Researcher: The target is a RelE/ParE family toxin from a type II toxin-antitoxin system of Alphaproteobacteria, possibly just one domain of it: MGYRFSEQALNDADALYQSSLDQFGPRAAERYFAFMLNAAQFAADHPLASPERTGSSIPLRVRYFGAHLLVYQTVEGGIVIQRIFHQNQDWFDLL

The starting binder is a nanobody, numbered sequentially along its chain: EVQLVESGGGLVQAGGSLRLSCAASGFTVSENNMYWYRQAPGKEREWVAAINVEGETVYADSVKGRFTISRDNSKNTVYLQMNSLKPEDTAVYYCNVNVLVGRFTPEQYWGQGTQVTVSS

In silico complex, binder last:
């Protein structure tokens, strides 16, 4: 029922926060960061997207929030956020 | 101070309808995911419905098609419209939110609950 960030996702989140801070100031950056974390929690709590099985081949999933997206895997007890990309990046090639 | 106050529960005959309300204070409903849970006597609390910041809704299979979660941002309130009620819907219904108190630190808050009793 929870979410974790991979090491790469933590770096992505920090970069997102810094970019938001630079472009829109601290209040907007904090609200957008909270928006991202609420999107992560919602993905973790999505009861209809239960994995059929936790096998060796767990598919990656994508959840959009604002102009960005979370790339995550479902695991036992929740999700792992693997990356955070801007929707305009060639994020599919970077996986 | 974060508070959630549920209301609208009661006794209803099978096939009937109820609308539950969750009045929120200490945080903004439209900026948080909001949840309904229920707990029947002798059972574990189970998730029922959710609405996210963008207004997307999801439901447990047992209530899909019969229950609708919604919100009114001007009243800072979340609703659960319950139609086609069954005796197995009898439970205490709880409103729930996770509010960030630090950058990565959510704290979970619950209301006191409202009793729904569906007679056959």

Where does it sit?

Modeller: It lies mainly along the target helix running through F33, L37, N38 and F42 to D45, and also reaches R63 on a strand. All three CDR loops take part. Every structure and binding outcome here is a computed prediction, and nothing has been measured.

Researcher: The first step is R103L in CDR3, where the arginine rests against the target's Y17 and F33.

Modeller: The predicted effect is negative, and the variant has no dependable pose. In this sequence, the loop may rely on arginine's reach or charge.

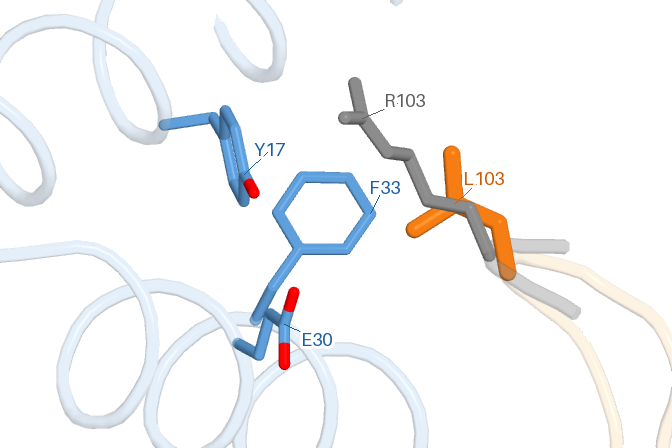
R103L is shown near target Y17, E30 and F33, with the old side chain gray, the new one orange and target residues blue. The close-ups each come from a single predicted structure, whose polar contacts are dashed; the text counts only contacts that most of the models share.

Researcher: What about V53P in CDR2? The valine touches target F35 and N38.

Modeller: Against the starting design, the predicted effect is negative, with no reliable placement. Proline restricts the backbone, which this version of the binder may accommodate poorly.

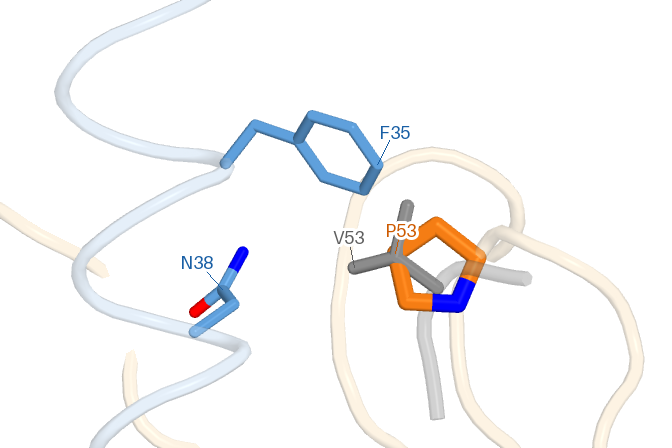
V53P appears beside target F35 and N38.

Researcher: N98R changes a CDR3 residue that only grazes target N38.

Modeller: Its predicted effect is positive, making this the running best. Arginine lies against target Q41 and forms a salt bridge with D45, although binder V58 loses touch with H46. The longer, charged side chain probably helps by reaching an acid that asparagine cannot.

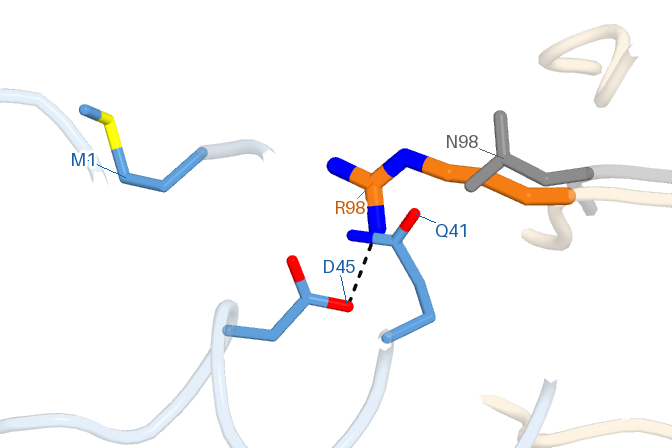
N98R is drawn with target Q41 and D45.

Researcher: And P106S? That CDR3 proline makes no lasting contact with the target.

Modeller: The change stays, as the predicted effect is positive. Serine makes no lasting contact either, but binder V58 regains target H46. A freer backbone may let the loop settle, though the contacts do not establish why.

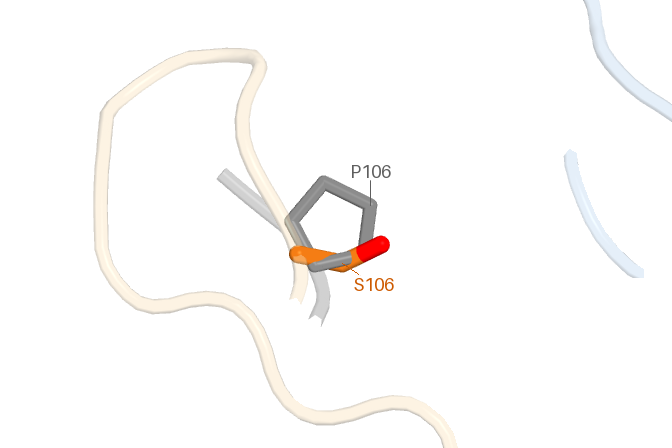
P106S is shown with no target residue near enough to draw.

Researcher: In CDR1, Y35W replaces a tyrosine that leans on target D45 and hydrogen-bonds to it.

Modeller: This has a positive predicted effect and joins the running best. Tryptophan still leans on D45 but hydrogen-bonds to target H46, which binder A50 now touches too. The broader ring plausibly covers this end of the helix better while still offering a hydrogen-bond donor.

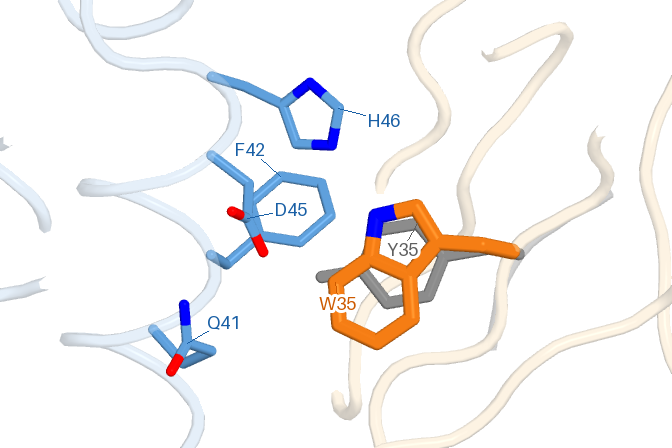
Y35W sits among target Q41, F42, D45 and H46.

Researcher: How does L100S fare? The CDR3 leucine covers target A34 and L37.

Modeller: The predicted effect is negative, so leucine remains. Serine only brushes L37, and is probably too small and polar to cover this hydrophobic patch.

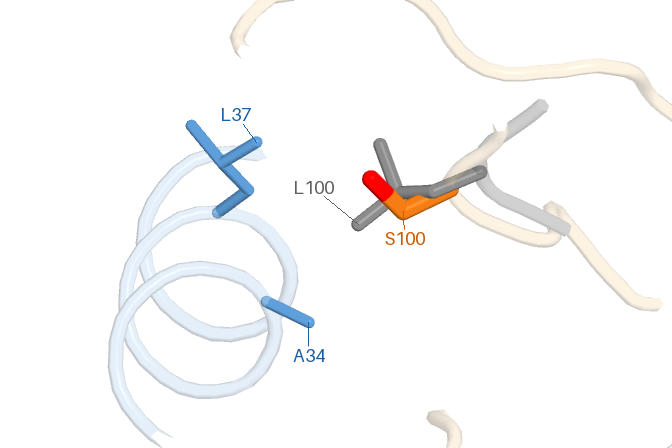
L100S is pictured with target A34 and L37.

Researcher: E54D shortens a CDR2 side chain lying against target F35.

Modeller: Here the predicted effect is strongly negative. Aspartate keeps both the charge and the F35 contact, so the contacts leave the loss unexplained. Glutamate's extra length may matter.

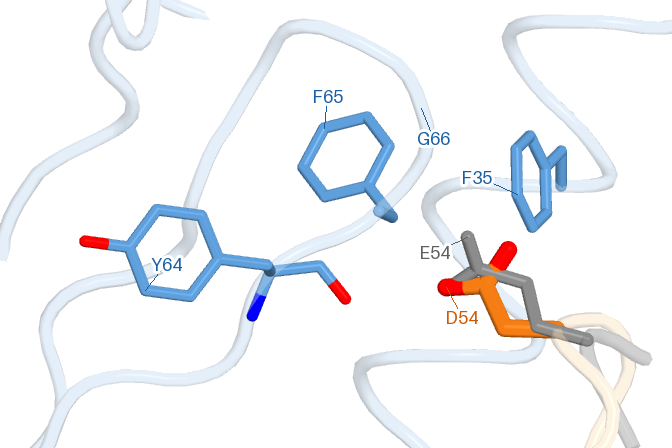
E54D is shown near target F35, Y64, F65 and G66.

Researcher: Also in CDR2, N52Y replaces an asparagine that meets target F42.

Modeller: The predicted effect is negative by a wide margin, and no convincing pose emerges. There may be too little room for a ring beside F42.

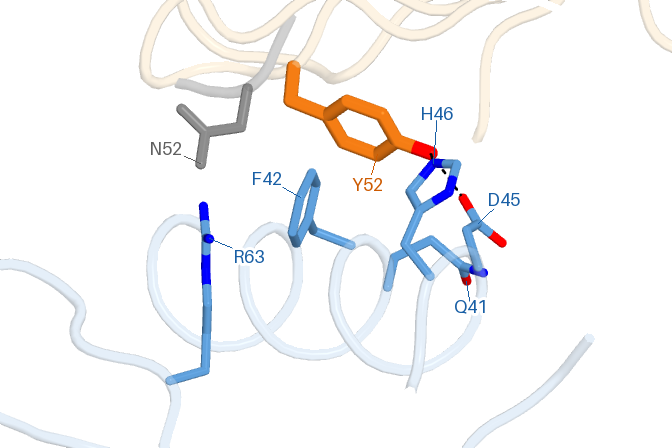
N52Y appears with target Q41, F42, D45, H46 and R63.

Researcher: V53F puts a ring where valine touches target F35 and N38.

Modeller: It is dropped, with a negative predicted effect. Phenylalanine keeps those contacts and adds target A39 and F65. Binder E31 gains a salt bridge with target R31, while binder E54 trades F35 for a hydrogen bond to the G66 backbone. The ring may displace its neighbours, and the added contacts bring no net benefit.

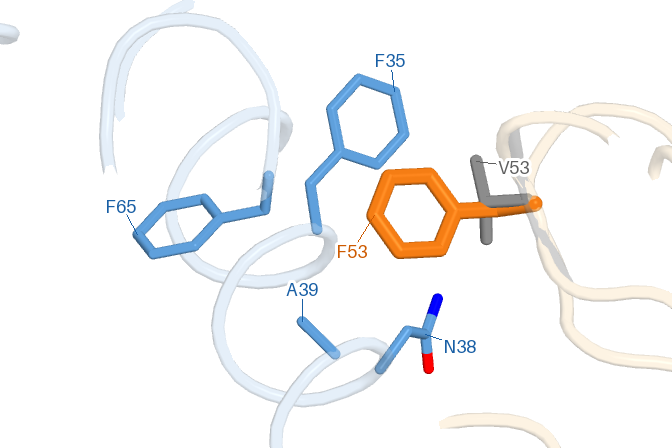
V53F is drawn with target F35, N38, A39 and F65.

Researcher: What does R98F do, given the arginine's contact with target Q41 and salt bridge to D45?

Modeller: It has a large negative predicted effect and leaves the placement uncertain. Phenylalanine cannot pair with D45, which supports the idea that this bridge matters.

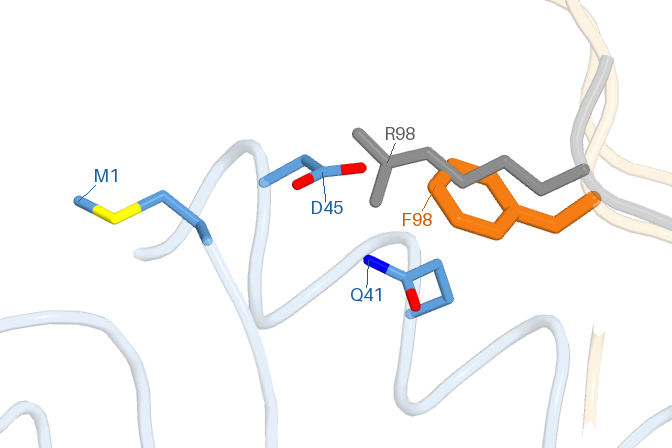
R98F is shown beside target Q41 and D45.

Researcher: E54R reverses the charge of the glutamate resting on target F35.

Modeller: The predicted effect is sharply negative, without a trustworthy pose. Taken with the aspartate result, this suggests that neither length nor negative charge alone is enough here.

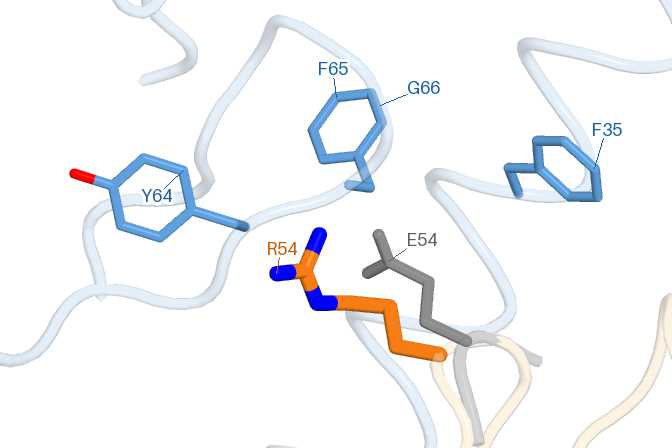
E54R is pictured near target F35, Y64, F65 and G66.

Researcher: F104Y adds a hydroxyl to a CDR3 ring that currently touches target F33 and L37.

Modeller: A positive predicted effect makes this the running best. Tyrosine keeps both contacts and also meets target F5 and L10. It seems to sit more fully in this hydrophobic cluster, though the hydroxyl has no evident partner.

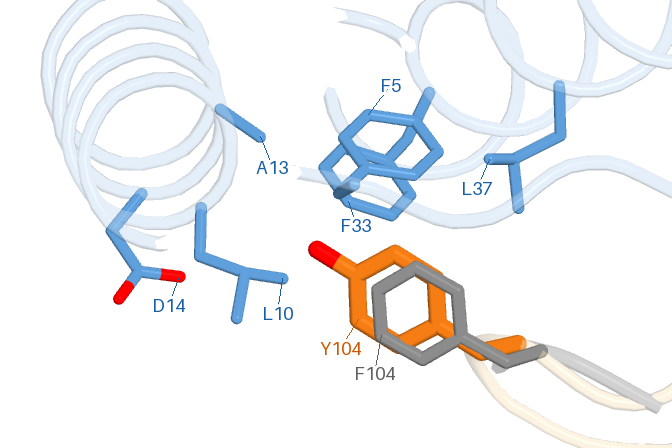
F104Y is shown with target F5, L10, F33 and L37.

Researcher: What about N52H, at the asparagine beside target F42?

Modeller: The predicted effect is heavily negative, and the pose is unresolved. Even this smaller, polar ring appears unsuitable, pointing to a need for asparagine's size or shape.

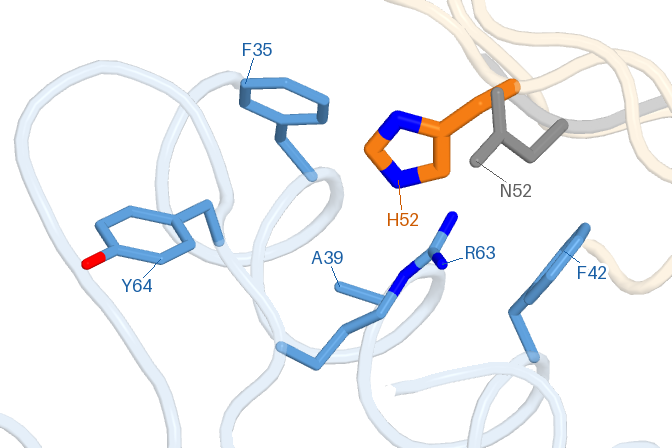
N52H appears near target F35, A39, F42 and R63.

Researcher: This step combines E31R, V53P and L100P. Binder E31 in CDR1 has a salt bridge with target R31 and a backbone hydrogen bond to N38. V53 touches target F35 and N38, and L100 covers A34 and L37.

Modeller: Together their predicted effect is positive, and all three are kept. The new arginine retains the backbone bond but rests against target R31 despite their like charges. P53 touches only F35, and P100 still covers A34 and L37. Binder N33 gains hydrogen bonds to target N38, while Y104 loses L37. The prolines may hold the loops in a favourable shape, but no single change can take the credit. V53P was unfavourable alone in the starting design, so context appears to matter.

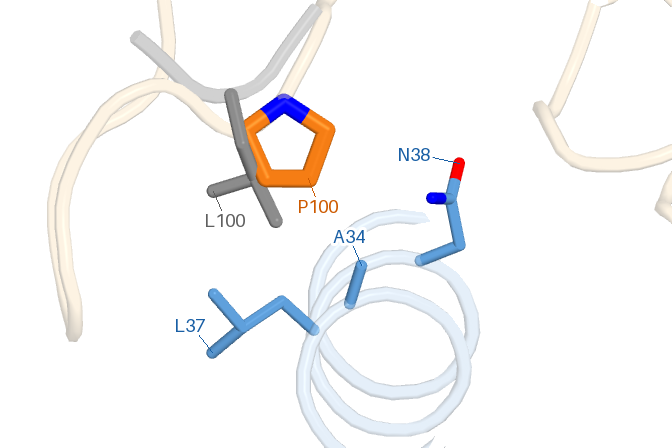
L100P is drawn with target A34, L37 and N38.

Researcher: Now V101T, R103L and T105E come together in CDR3. V101 and T105 have no persistent target contacts. R103 touches target Y17 and F33 and forms a salt bridge with D14.

Modeller: The set becomes the running best, its predicted effect being positive. T101 and E105 make no persistent contacts either. L103 touches target F5 and F33, and its backbone hydrogen-bonds to Y3. Binder Y104 gains target Y3 and R4, and E54 bonds to the G66 backbone. CDR3 seems to settle along the target's first strand. Since R103L alone was unfavourable at the start, the benefit cannot be assigned to leucine itself.

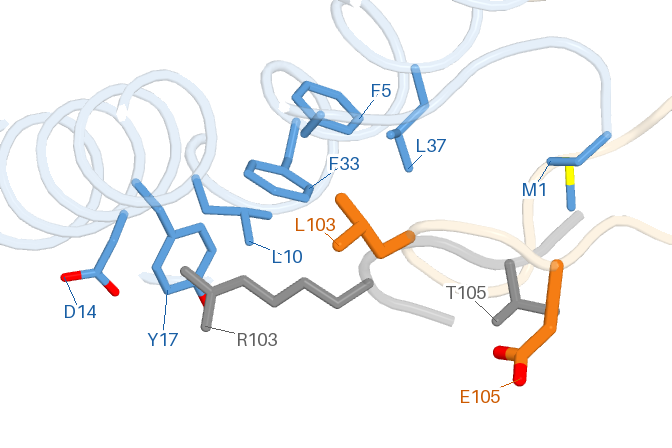
R103L and T105E are shown with target F5, D14, Y17, F33 and L37.

Researcher: How about N52F, P53L and R98S together? N52 meets target F42 and P53 meets F35. R98 has a backbone hydrogen bond with Q41 and the D45 salt bridge.

Modeller: The predicted effect is strongly negative, with no credible pose. Another ring at 52 and the removal of the charge at 98 both echo earlier losses, but their shares, and that of P53L, cannot be separated.

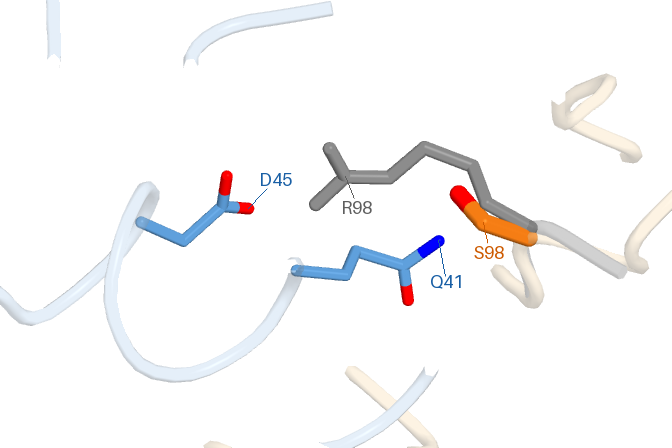
R98S is overlaid on the earlier design's pose beside target Q41 and D45.

Researcher: P100R replaces the proline now lying against target L37 and N38.

Modeller: For this change the predicted effect is large and negative. Arginine touches target A34 and L37, binder Y104 picks up F33 and L37, and binder R31 rests on target R31. However, binder N33 loses hydrogen bonds to N38, and L103 loses its bond to Y3. A long, charged residue on this nonpolar patch probably shifts the loops out of register.

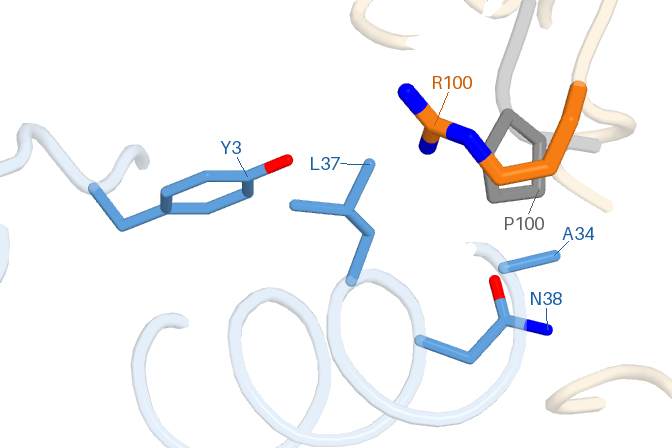
P100R is pictured with target Y3, A34, L37 and N38.

Researcher: And G102Y, where the CDR3 glycine just skims target L37?

Modeller: The predicted effect is roughly neutral, so glycine stays. Tyrosine also just skims L37, and binder R31 rests against target R31. The ring apparently finds little to hold.

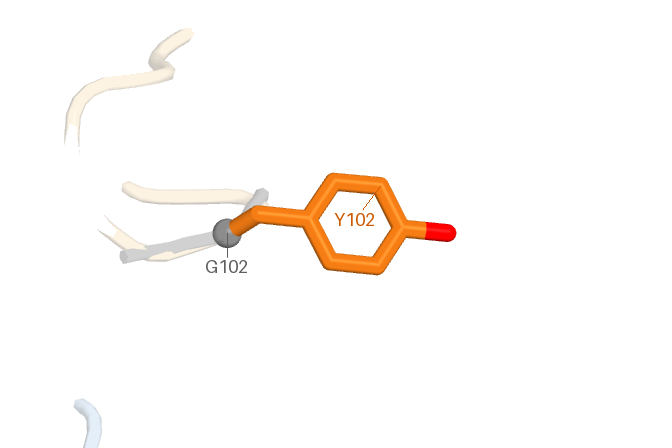
G102Y is shown with no target residue close enough to include.

Researcher: Which design is best overall?

Modeller: The one carrying E31R, Y35W, V53P, N98R, L100P, V101T, R103L, F104Y, T105E and P106S. It is predicted to be far better than the start, with a confidently modelled interface: EVQLVESGGGLVQAGGSLRLSCAASGFTVSRNNMWWYRQAPGKEREWVAAINPEGETVYADSVKGRFTISRDNSKNTVYLQMNSLKPEDTAVYYCNVRVPTGLYESEQYWGQGTQVTVSS

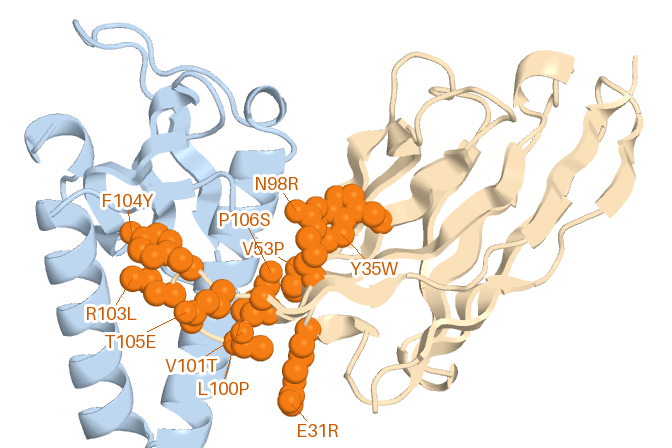
The whole final complex shows the target in pale blue, the binder in pale orange and the side chains that differ from the start as orange spheres.

Researcher: So what does this target want from a binder?

Modeller: Along the helix, the predictions favor arginine at binder position 98 to pair with target D45, tryptophan at 35 beside Q41 and H46, and asparagine at 33 hydrogen-bonding to N38. Position 100 suits nonpolar leucine or proline over L37. In CDR2, they favor keeping asparagine at 52 against target F42 and glutamate at 54 against F35. Binder E56 pairs with target R63, though no step tests it. Near the target's first strand, tyrosine at 104 is favored, and leucine at 103 contributes a backbone bond to Y3.

They argue against rings at 52, phenylalanine at 53 or 98, aspartate or arginine at 54, and serine or arginine at 100. Proline at 53 and leucine at 103 are favored only in combination with other changes, so neither should be expected to help alone.